The starting design was a helical minibinder of 68 residues, modelled against the UPF0235 protein Tph_c12870 from Bacillota. It lay with its second and third helices across a patch of target loops and neighbouring strands. Every structure described here, and every gain, loss or tie in binding, was a computational estimate and not a measurement.

Target sequence: MSWLSSYGCGVRIQVKVQPRASCNEVVGITEEYLRIRLTAPPVDGKANKQLVKFLGQLFRCGAGKVRILHGTSGRCKLVEIDGISEDDARRLVKNCFRTEV

Starting design: PSYEEMAEIYYYLYKKEIENFGYKSGEPIPDDIKELAYDIFYERYGEEASEYAMEIFFDTFIETLKNQ

This is the structural model for those sequences.
Amino acid sequence: MSWLSSYGCGVRIQVKVQPRASCNEVVGITEEYLRIRLTAPPVDGKANKQLVKFLGQLFRCGAGKVRILHGTSGRCKLVEIDGISEDDARRLVKNCFRTEV
Amino acid sequence: PSYEEMAEIYYYLYKKEIENFGYKSGEPIPDDIKELAYDIFYERYGEEASEYAMEIFFDTFIETLKNQ
């Protein structure tokens, strides 16, 4: 399973969330998951709400384009983001890890 | 055993690994230790285990760490 795939006019992303973290950040990419830390607690939908907002900012598309399709409980989630290409999504995520000289 | 009891048991099973992250009393808990607690919980109980159960396990795991 790939962490990123095309879907219609957008992408689907498999996300693994660590709640109660010290800051919101992209931690890394595995073959299966985009790993994200969020400061929100894991209850009452707080981490999910923060995830949607964080991804909207990361992909420069706004929270309204971001939906959690599956895994609203637990740490593993399938997210759909409308209006972004797979290539652009991959570039934006990879830019989180670049160390430019 | 309860989620609290299992959290304490797993804390001591992983104590050596936890100490490698360098936590000292009064300091913020490193995110790596928090991640370990979540990893242990989900490995033991499965990824579909309830948020309630995970919260109890996590809080007890961290409380055990702080009481060292």
């Amino acid at each position: 399973m790939s962490w990123l795939s095309s879907y219609g006019c957008g992408v689907r992303i498999q996300v693994k969330v660590q709640p109660r973290a010290s800051c919101n950040e992209v931690v890394g990419i595995t073959e299966e998951y985009l790993r994200i830390r969020l400061t929100a607690p894991p209850v009452d939908g707080k981490a999910n709400k923060q995830l949607v907002k964080f991804l909207g900012q990361l992909f420069r598309c706004g929270a309204g384009k971001v939906r959690i399709l599956h895994g609203t409980s637990g740490r593993c989630k399938l997210v759909e983001i409308d209006g972004i290409s797979e290539d652009d999504a991959r570039r934006l995520v990879k830019n989180c890890f670049r160390t430019e000289v | 055993p309860s989620y609290e009891e299992m959290a304490e048991i797993y804390y001591y099973l992983y104590k050596k690994e936890i100490e490698n992250f360098g936590y000292k009393s009064g300091e913020p808990i490193p995110d790596d230790i928090k991640e370990l607690a979540y990893d242990i919980f989900y490995e033991r109980y499965g990824e579909e285990a309830s948020e309630y159960a995970m919260e109890i396990f996590f809080d007890t795991f961290i409380e055990t760490l702080k009481n060292q």

On the binder's helix 2, D31 hydrogen-bonded to target Q18 and S22, and both D31 and D32 formed salt bridges with target R37. E35 paired with target R35 and R37 while resting against Q18. K34 donated a hydrogen bond to the backbone of target R20, and Y38 lay on target Q18 and P19. Further along, D39, Y42 and the loop residue E47 gathered around target R75. On the binder's helix 3, E51 touched target S73, M54 sat against target P42, and E55, F58 and D59 surrounded target R20.

Each trial made one or more substitutions in the best design up to that point, called the parent, and was compared with it.

In trial 1, the model estimated that E35Q diminished binding. Binder E35 had bridged to target R35 and R37 from helix 2, and with glutamine there the complex could not be placed reliably. Glutamine is nearly the same size and can still hydrogen-bond, so the likely loss was the negative charge facing those arginines.

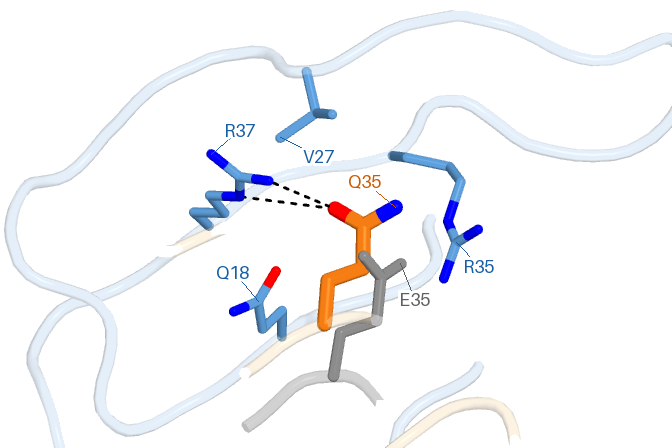
E35Q beside target Q18, V27, R35 and R37, with the old side chain in gray, the new one in orange and the target's residues in blue. Only one of the repeated predictions is pictured each time, with dashes for its possible hydrogen bonds; the text counts only contacts that most of the models share.

For D32E+F58R, in trial 2, the predicted change in binding was a decrease. Binder D32 had paired with target R37, and F58 had lain against target R20. No dependable binding mode emerged. D32E kept its charge, whereas F58R put a positive side chain next to an arginine, which made it the more obvious suspect, though the trial did not separate them.

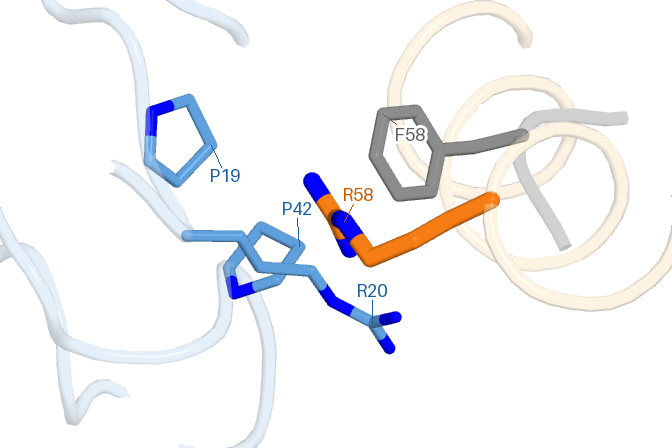
F58R near target P19, R20 and P42, with the variant laid onto the parent's pose.

In trial 3, Y38W+F58I was predicted to weaken binding. Both of the binder's original rings had rested on the same stretch of target, Y38 on Q18 and P19 and F58 on R20. Tryptophan added bulk at one site, while isoleucine replaced a flat face with a branched one at the other. Either could have spoiled the fit, and the variant's position was too uncertain to tell.

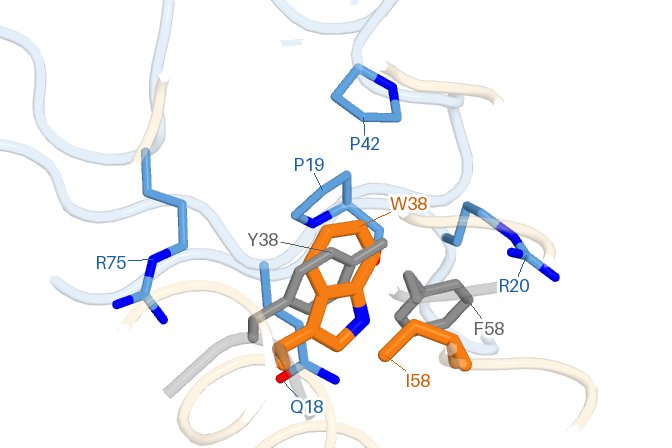
Y38W and F58I with target Q18, P19, R20, P42 and R75.

Trial 4, K34V+Y38L+E55Q, was worth a look because it was predicted to impair binding. It removed the binder's K34 hydrogen bond to the backbone of target R20, the Y38 ring beside target P19, and the E55 charge that paired with R20. The model found no convincing placement. With so much changed around one target loop, no single substitution could be blamed.

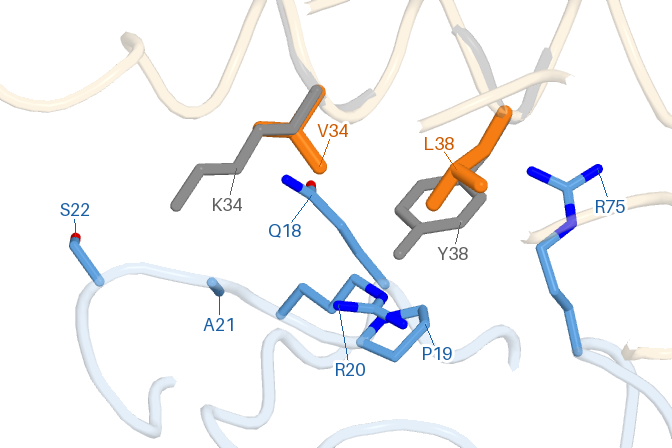
Y38L and K34V with target Q18, P19, R20, A21, S22 and R75.

The E35M+E51A variant of trial 5 was expected to associate less readily than the parent. Methionine could not replace binder E35's salt bridges to target R35 and R37, and alanine left little side chain where E51 had touched target S73. The docking again became uncertain. This agreed with trial 1 on the value of an acid at position 35, but said little about position 51.

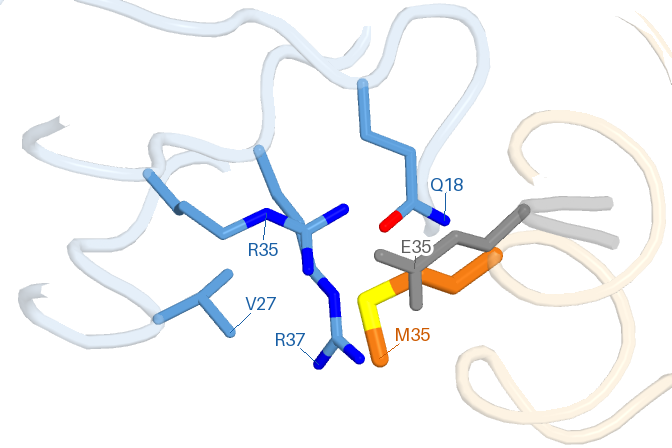
E35M with target Q18, V27, R35 and R37.

Introducing D32E+D39N+F58L in trial 6 lowered the predicted affinity. The substitutions lengthened the binder's acid facing target R37, neutralised the one facing target R75, and exchanged the ring on target R20 for an aliphatic group. Each looked conservative, yet together they left no well-defined complex. The lost charge and the lost ring were both plausible causes.

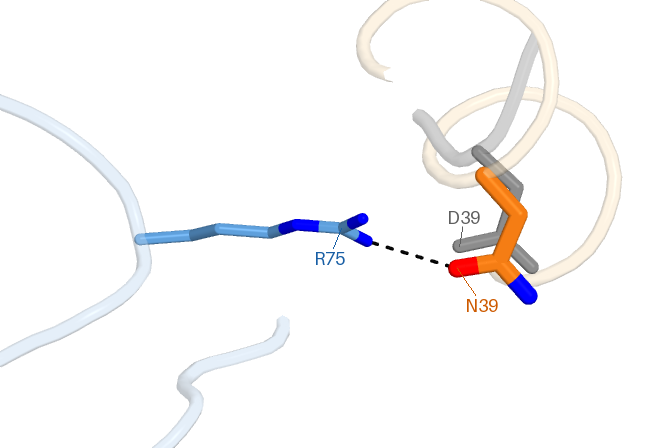
D39N beside target R75.

In trial 7, the model estimated that F58Y+D59T left binding about the same. On helix 3, Y58 lay against target R20 as the phenylalanine had, while T59 gave up the aspartate's salt bridge to R20 and made no lasting contact. This suggested that tyrosine was an acceptable ring and that the acid at 59 was dispensable, although a small gain could have masked a small loss. The starting design remained the parent.

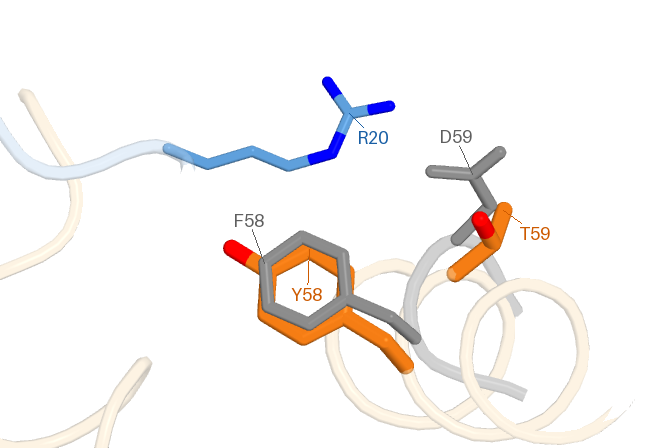
F58Y and D59T beside target R20.

For D31S+E47Q+F58V, in trial 8, computed binding went down. Binder D31 had been well connected, hydrogen-bonding to target S22 and pairing with R37, and serine offered less reach and no charge. E47Q removed a charge beside target R75, and F58V removed the ring on target R20. With separate parts of the interface disturbed and no trustworthy pose, the cause stayed unresolved.

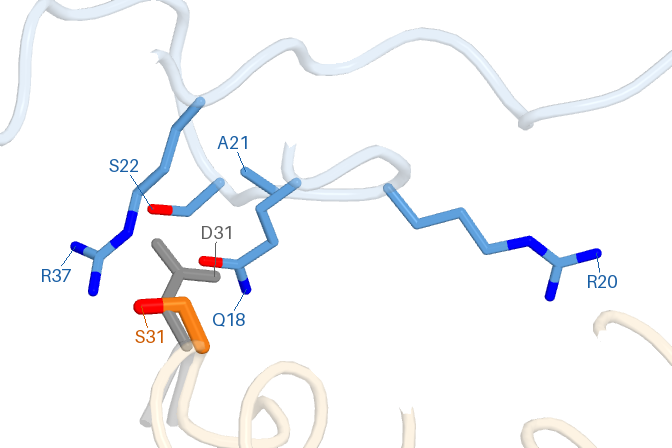
D31S near target Q18, R20, A21, S22 and R37, with the variant laid onto the parent's pose.

In trial 9, E35R+D39G+E47P was predicted to weaken binding. Binder E35 had paired with target R35 and R37, and D39 and E47 with target R75. All of these acids went, and one became a positive residue facing arginines. Glycine also tends to destabilise a helix, and proline restricts a loop, so both charge and shape may have contributed to the model's failure to settle on a complex.

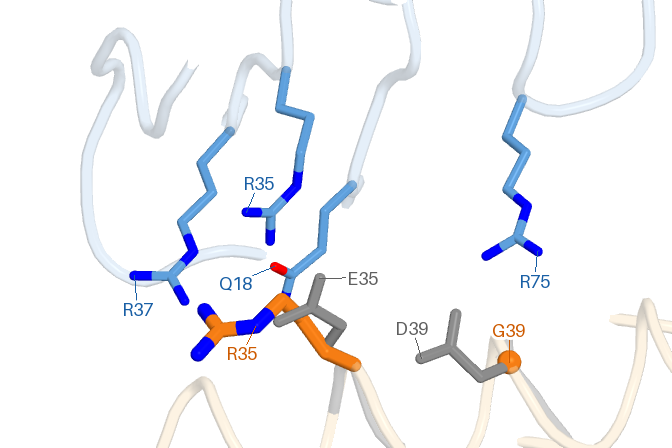
E35R and D39G near target Q18, R35, R37 and R75, with the variant laid onto the parent's pose.

Trial 10 deserved a look because D39R, on its own, was predicted to impair binding. The aspartate on the binder's helix 2 had formed a salt bridge with target R75, and the arginine variant could not be docked with confidence. Repulsion was an easy explanation, but a charge reversal also removes the original attraction, and this trial could not distinguish those effects.

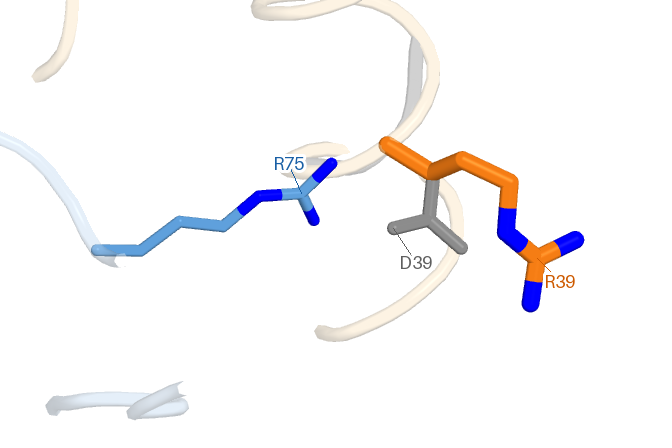
D39R near target R75, with the variant laid onto the parent's pose.

The D39A variant of trial 11 was also expected to associate less readily than the parent, and it too lacked a reliable pose. Alanine is small, uncharged and comfortable in a helix, so neither crowding nor repulsion was a likely cause. Losing the salt bridge from binder D39 to target R75 appeared to be enough, which fitted the variants carrying asparagine, glycine and arginine there.

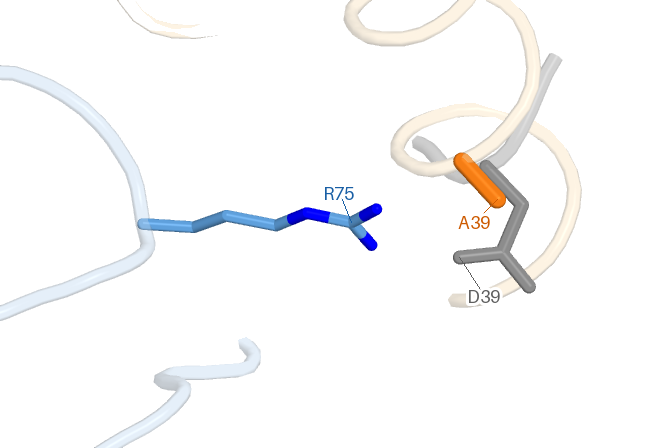
D39A beside target R75.

Introducing D39K+Y42M+E55T in trial 12 reduced the modelled affinity. The binder lost the D39 salt bridge and the Y42 ring at target R75, along with the E55 salt bridge to target R20, and no clear binding mode remained. Given the previous trials, D39K could have accounted for this by itself, so little could be concluded about positions 42 and 55.

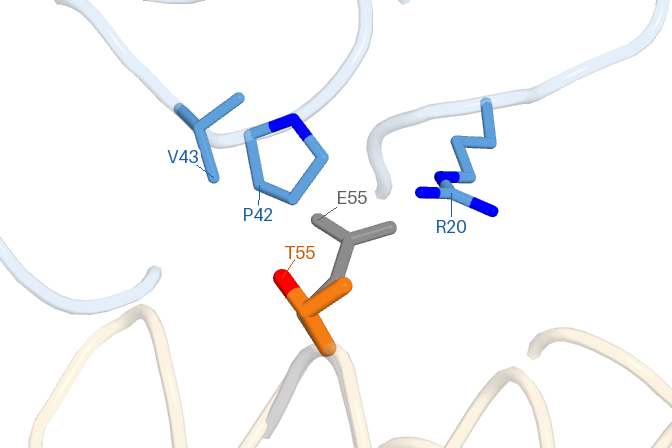
E55T near target R20, P42 and V43, with the variant laid onto the parent's pose.

In trial 13, the model estimated that F58Q diminished binding. Binder F58 had rested against target R20, and with glutamine the placement became unreliable. An aromatic ring offers a broad surface for an arginine to lie on, which a flexible amide does not. A need for that ring would also fit the losses in variants carrying arginine, isoleucine, leucine or valine here, and the tolerance of tyrosine.

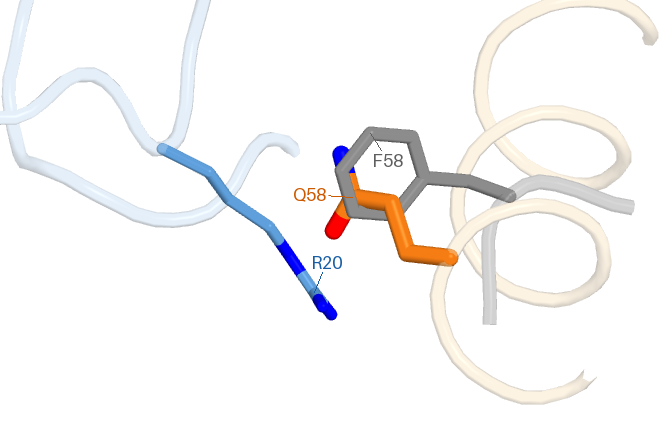
F58Q near target R20, with the variant laid onto the parent's pose.

For Y42E, in trial 14, the predicted change in binding was an increase. The tyrosine on the binder's helix 2 had simply leaned on target R75, whereas glutamate formed salt bridges with both R75 and K16, on a target strand. Matching this positive pair with an acid was the probable source of the gain.

The surrounding contacts shifted as well. Binder Y38 left target Q18 and picked up R75, E47 let go of R75, and Y52 reached target V43 and D44. Y42E was carried forward in the new parent.

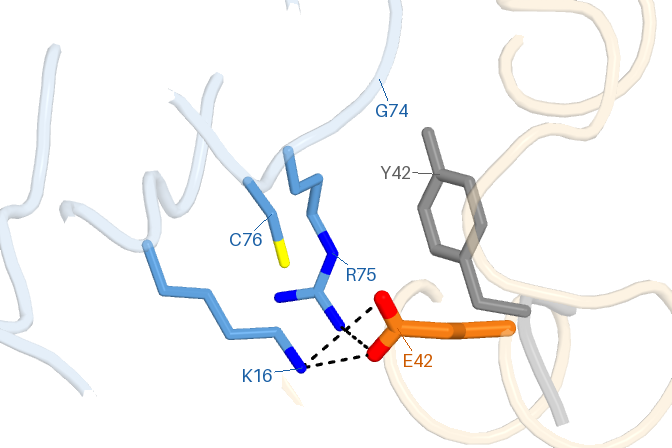
Y42E with target K16, G74, R75 and C76.

In trial 15, E47K+E51D+F58Y was predicted to strengthen binding. Binder E47, which in this parent paired with target K16, became a lysine that hydrogen-bonded to target Y33 and lay against C76. Binder E51 had only grazed the target, but the shorter aspartate nestled against target P42, V43 and S73 and hydrogen-bonded to the backbone of G74. Y58 stayed on target R20, where binder E55 added packing and D59 lost its salt bridge.

The closer fit of D51 was an attractive explanation, but none of these substitutions was tested alone. The improvement did suggest that positions 47 and 59 could do without their salt bridges. All three substitutions were kept.

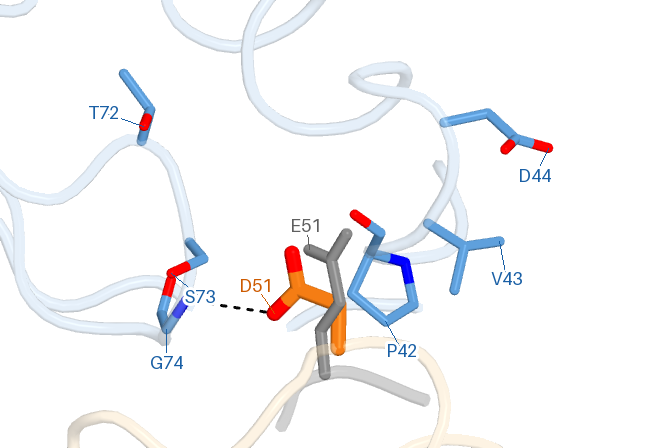
E51D with target P42, V43, D44, T72, S73 and G74.

Trial 16, K34V+S50D, was worth a look because it was predicted to improve binding. Valine traded binder K34's hydrogen bond to the backbone of target R20 for packing against that residue. In the binder's loop, S50 had made no consistent contact, and D50 only brushed target S73. Elsewhere, binder Y38 came onto target R20 and E35 regained its salt bridge to target R37, while D31 lost its own pairing with R37 and moved away from target A21 and the like-charged E25.

Both substitutions made the binder more negative, which may have suited this arginine-rich surface, though their shares of the gain were unknown. K34V had also been in the weaker variant of trial 4, a reminder that a combination does not judge each of its members. The pair joined the parent.

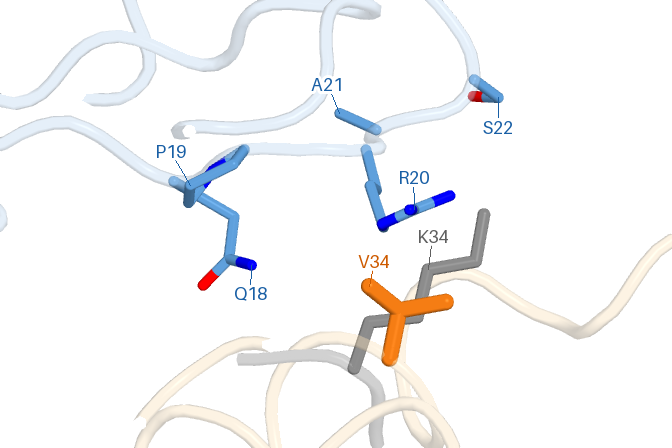
K34V with target Q18, P19, R20, A21 and S22.

The D32E+M54S variant of trial 17 was expected to associate about as readily as the parent. Binder position 32 no longer held a steady contact, with either acid. On helix 3, serine gave up M54's packing against target P42 and R75, while binder Y38 gained contact with R75. That may have compensated, or the methionine may have contributed little. Neither substitution was kept.

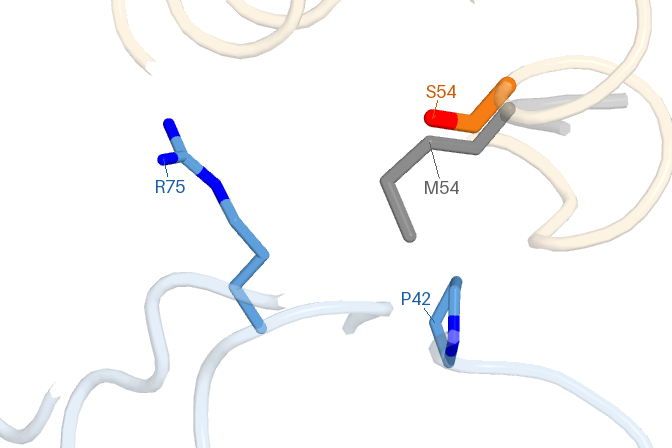
M54S with target P42 and R75.

Introducing E35M+Y52V+E55N in trial 18 sharply lowered the predicted affinity, and the model could no longer place the binder with confidence. Binder E35 had paired with target R37 and rested on Q18, and E55 had paired with target R20 while lying against P42 and V43. Y52 had only skimmed target V43. The loss of the acids was the likeliest cause, although shrinking Y52 might also have affected the binder's own packing.

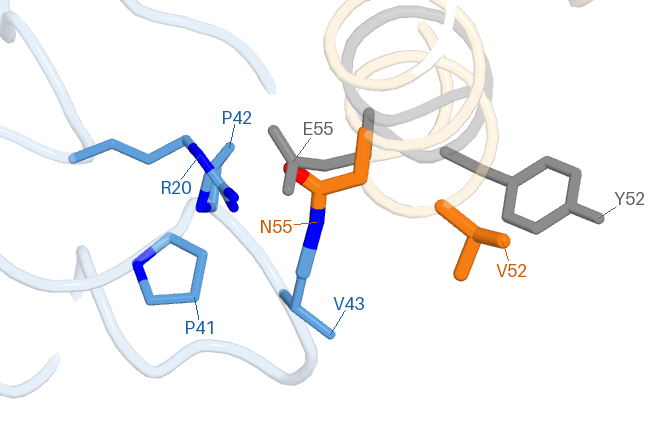
E55N and Y52V with target R20, P41, P42 and V43.

In trial 19, the model estimated that E42Q greatly diminished binding. The complex still formed in the prediction, but binder Q42 offered just a hydrogen bond to target R75 in place of salt bridges to K16 and R75. Binder Y38 picked up contact with R75 without making up the difference. Since glutamine has almost the shape of glutamate, this pointed to charge as the reason E42 outperformed both it and the original tyrosine. The parent was retained.

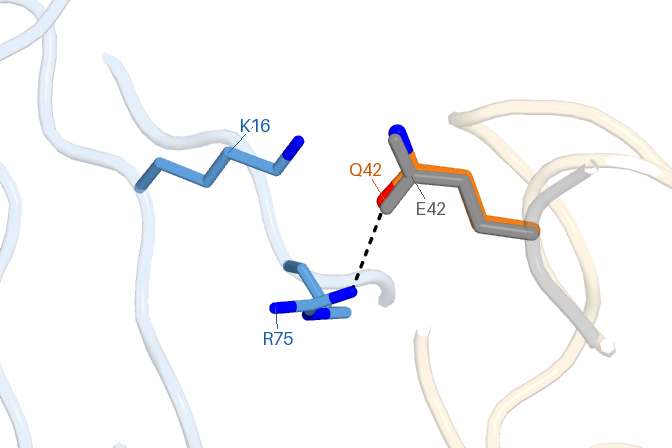
E42Q with target K16 and R75.

The best design overall was therefore the one from trial 16, carrying K34V+Y42E+E47K+S50D+E51D+F58Y. It was predicted to bind far better than the starting design, with a confidently modelled interface.

Final design: PSYEEMAEIYYYLYKKEIENFGYKSGEPIPDDIVELAYDIFEERYGKEADDYAMEIFYDTFIETLKNQ

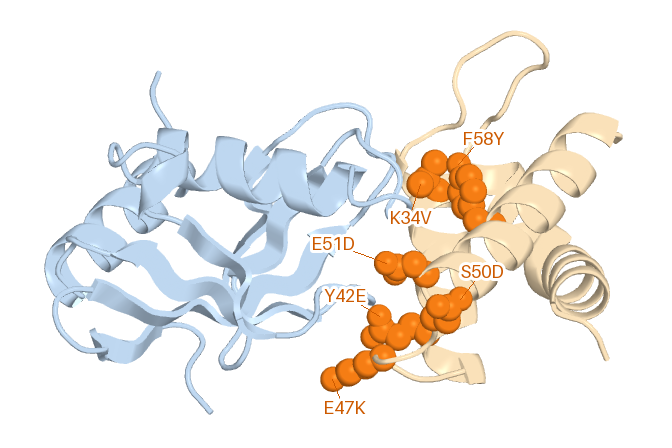
The whole final complex, with the target in pale blue, the binder in pale orange and the side chains that differ from the start as orange spheres.

The predictions favored a binder that met this target's positive residues with well-placed acids along helix 2: E35 for target R37, D39 for R75, and E42 for K16 and R75. Single substitutions supported each of these. Around target R20 they favored an aromatic ring at binder position 58, either phenylalanine or tyrosine, accompanied by the E55 salt bridge and packing from V34 and Y38, although those three were only ever changed in combinations.

With the same caveat, the preferred design used short acids to hydrogen-bond to target loops, D31 at target S22 and D51 at target S73 and G74, and rested K47 on target C76. Binder positions 32, 54 and 59 appeared more forgiving. The changes to avoid, according to the predictions, were neutralising or reversing the charge at 35, 39 or 42, even with a similarly shaped amide, and taking the ring away from 58.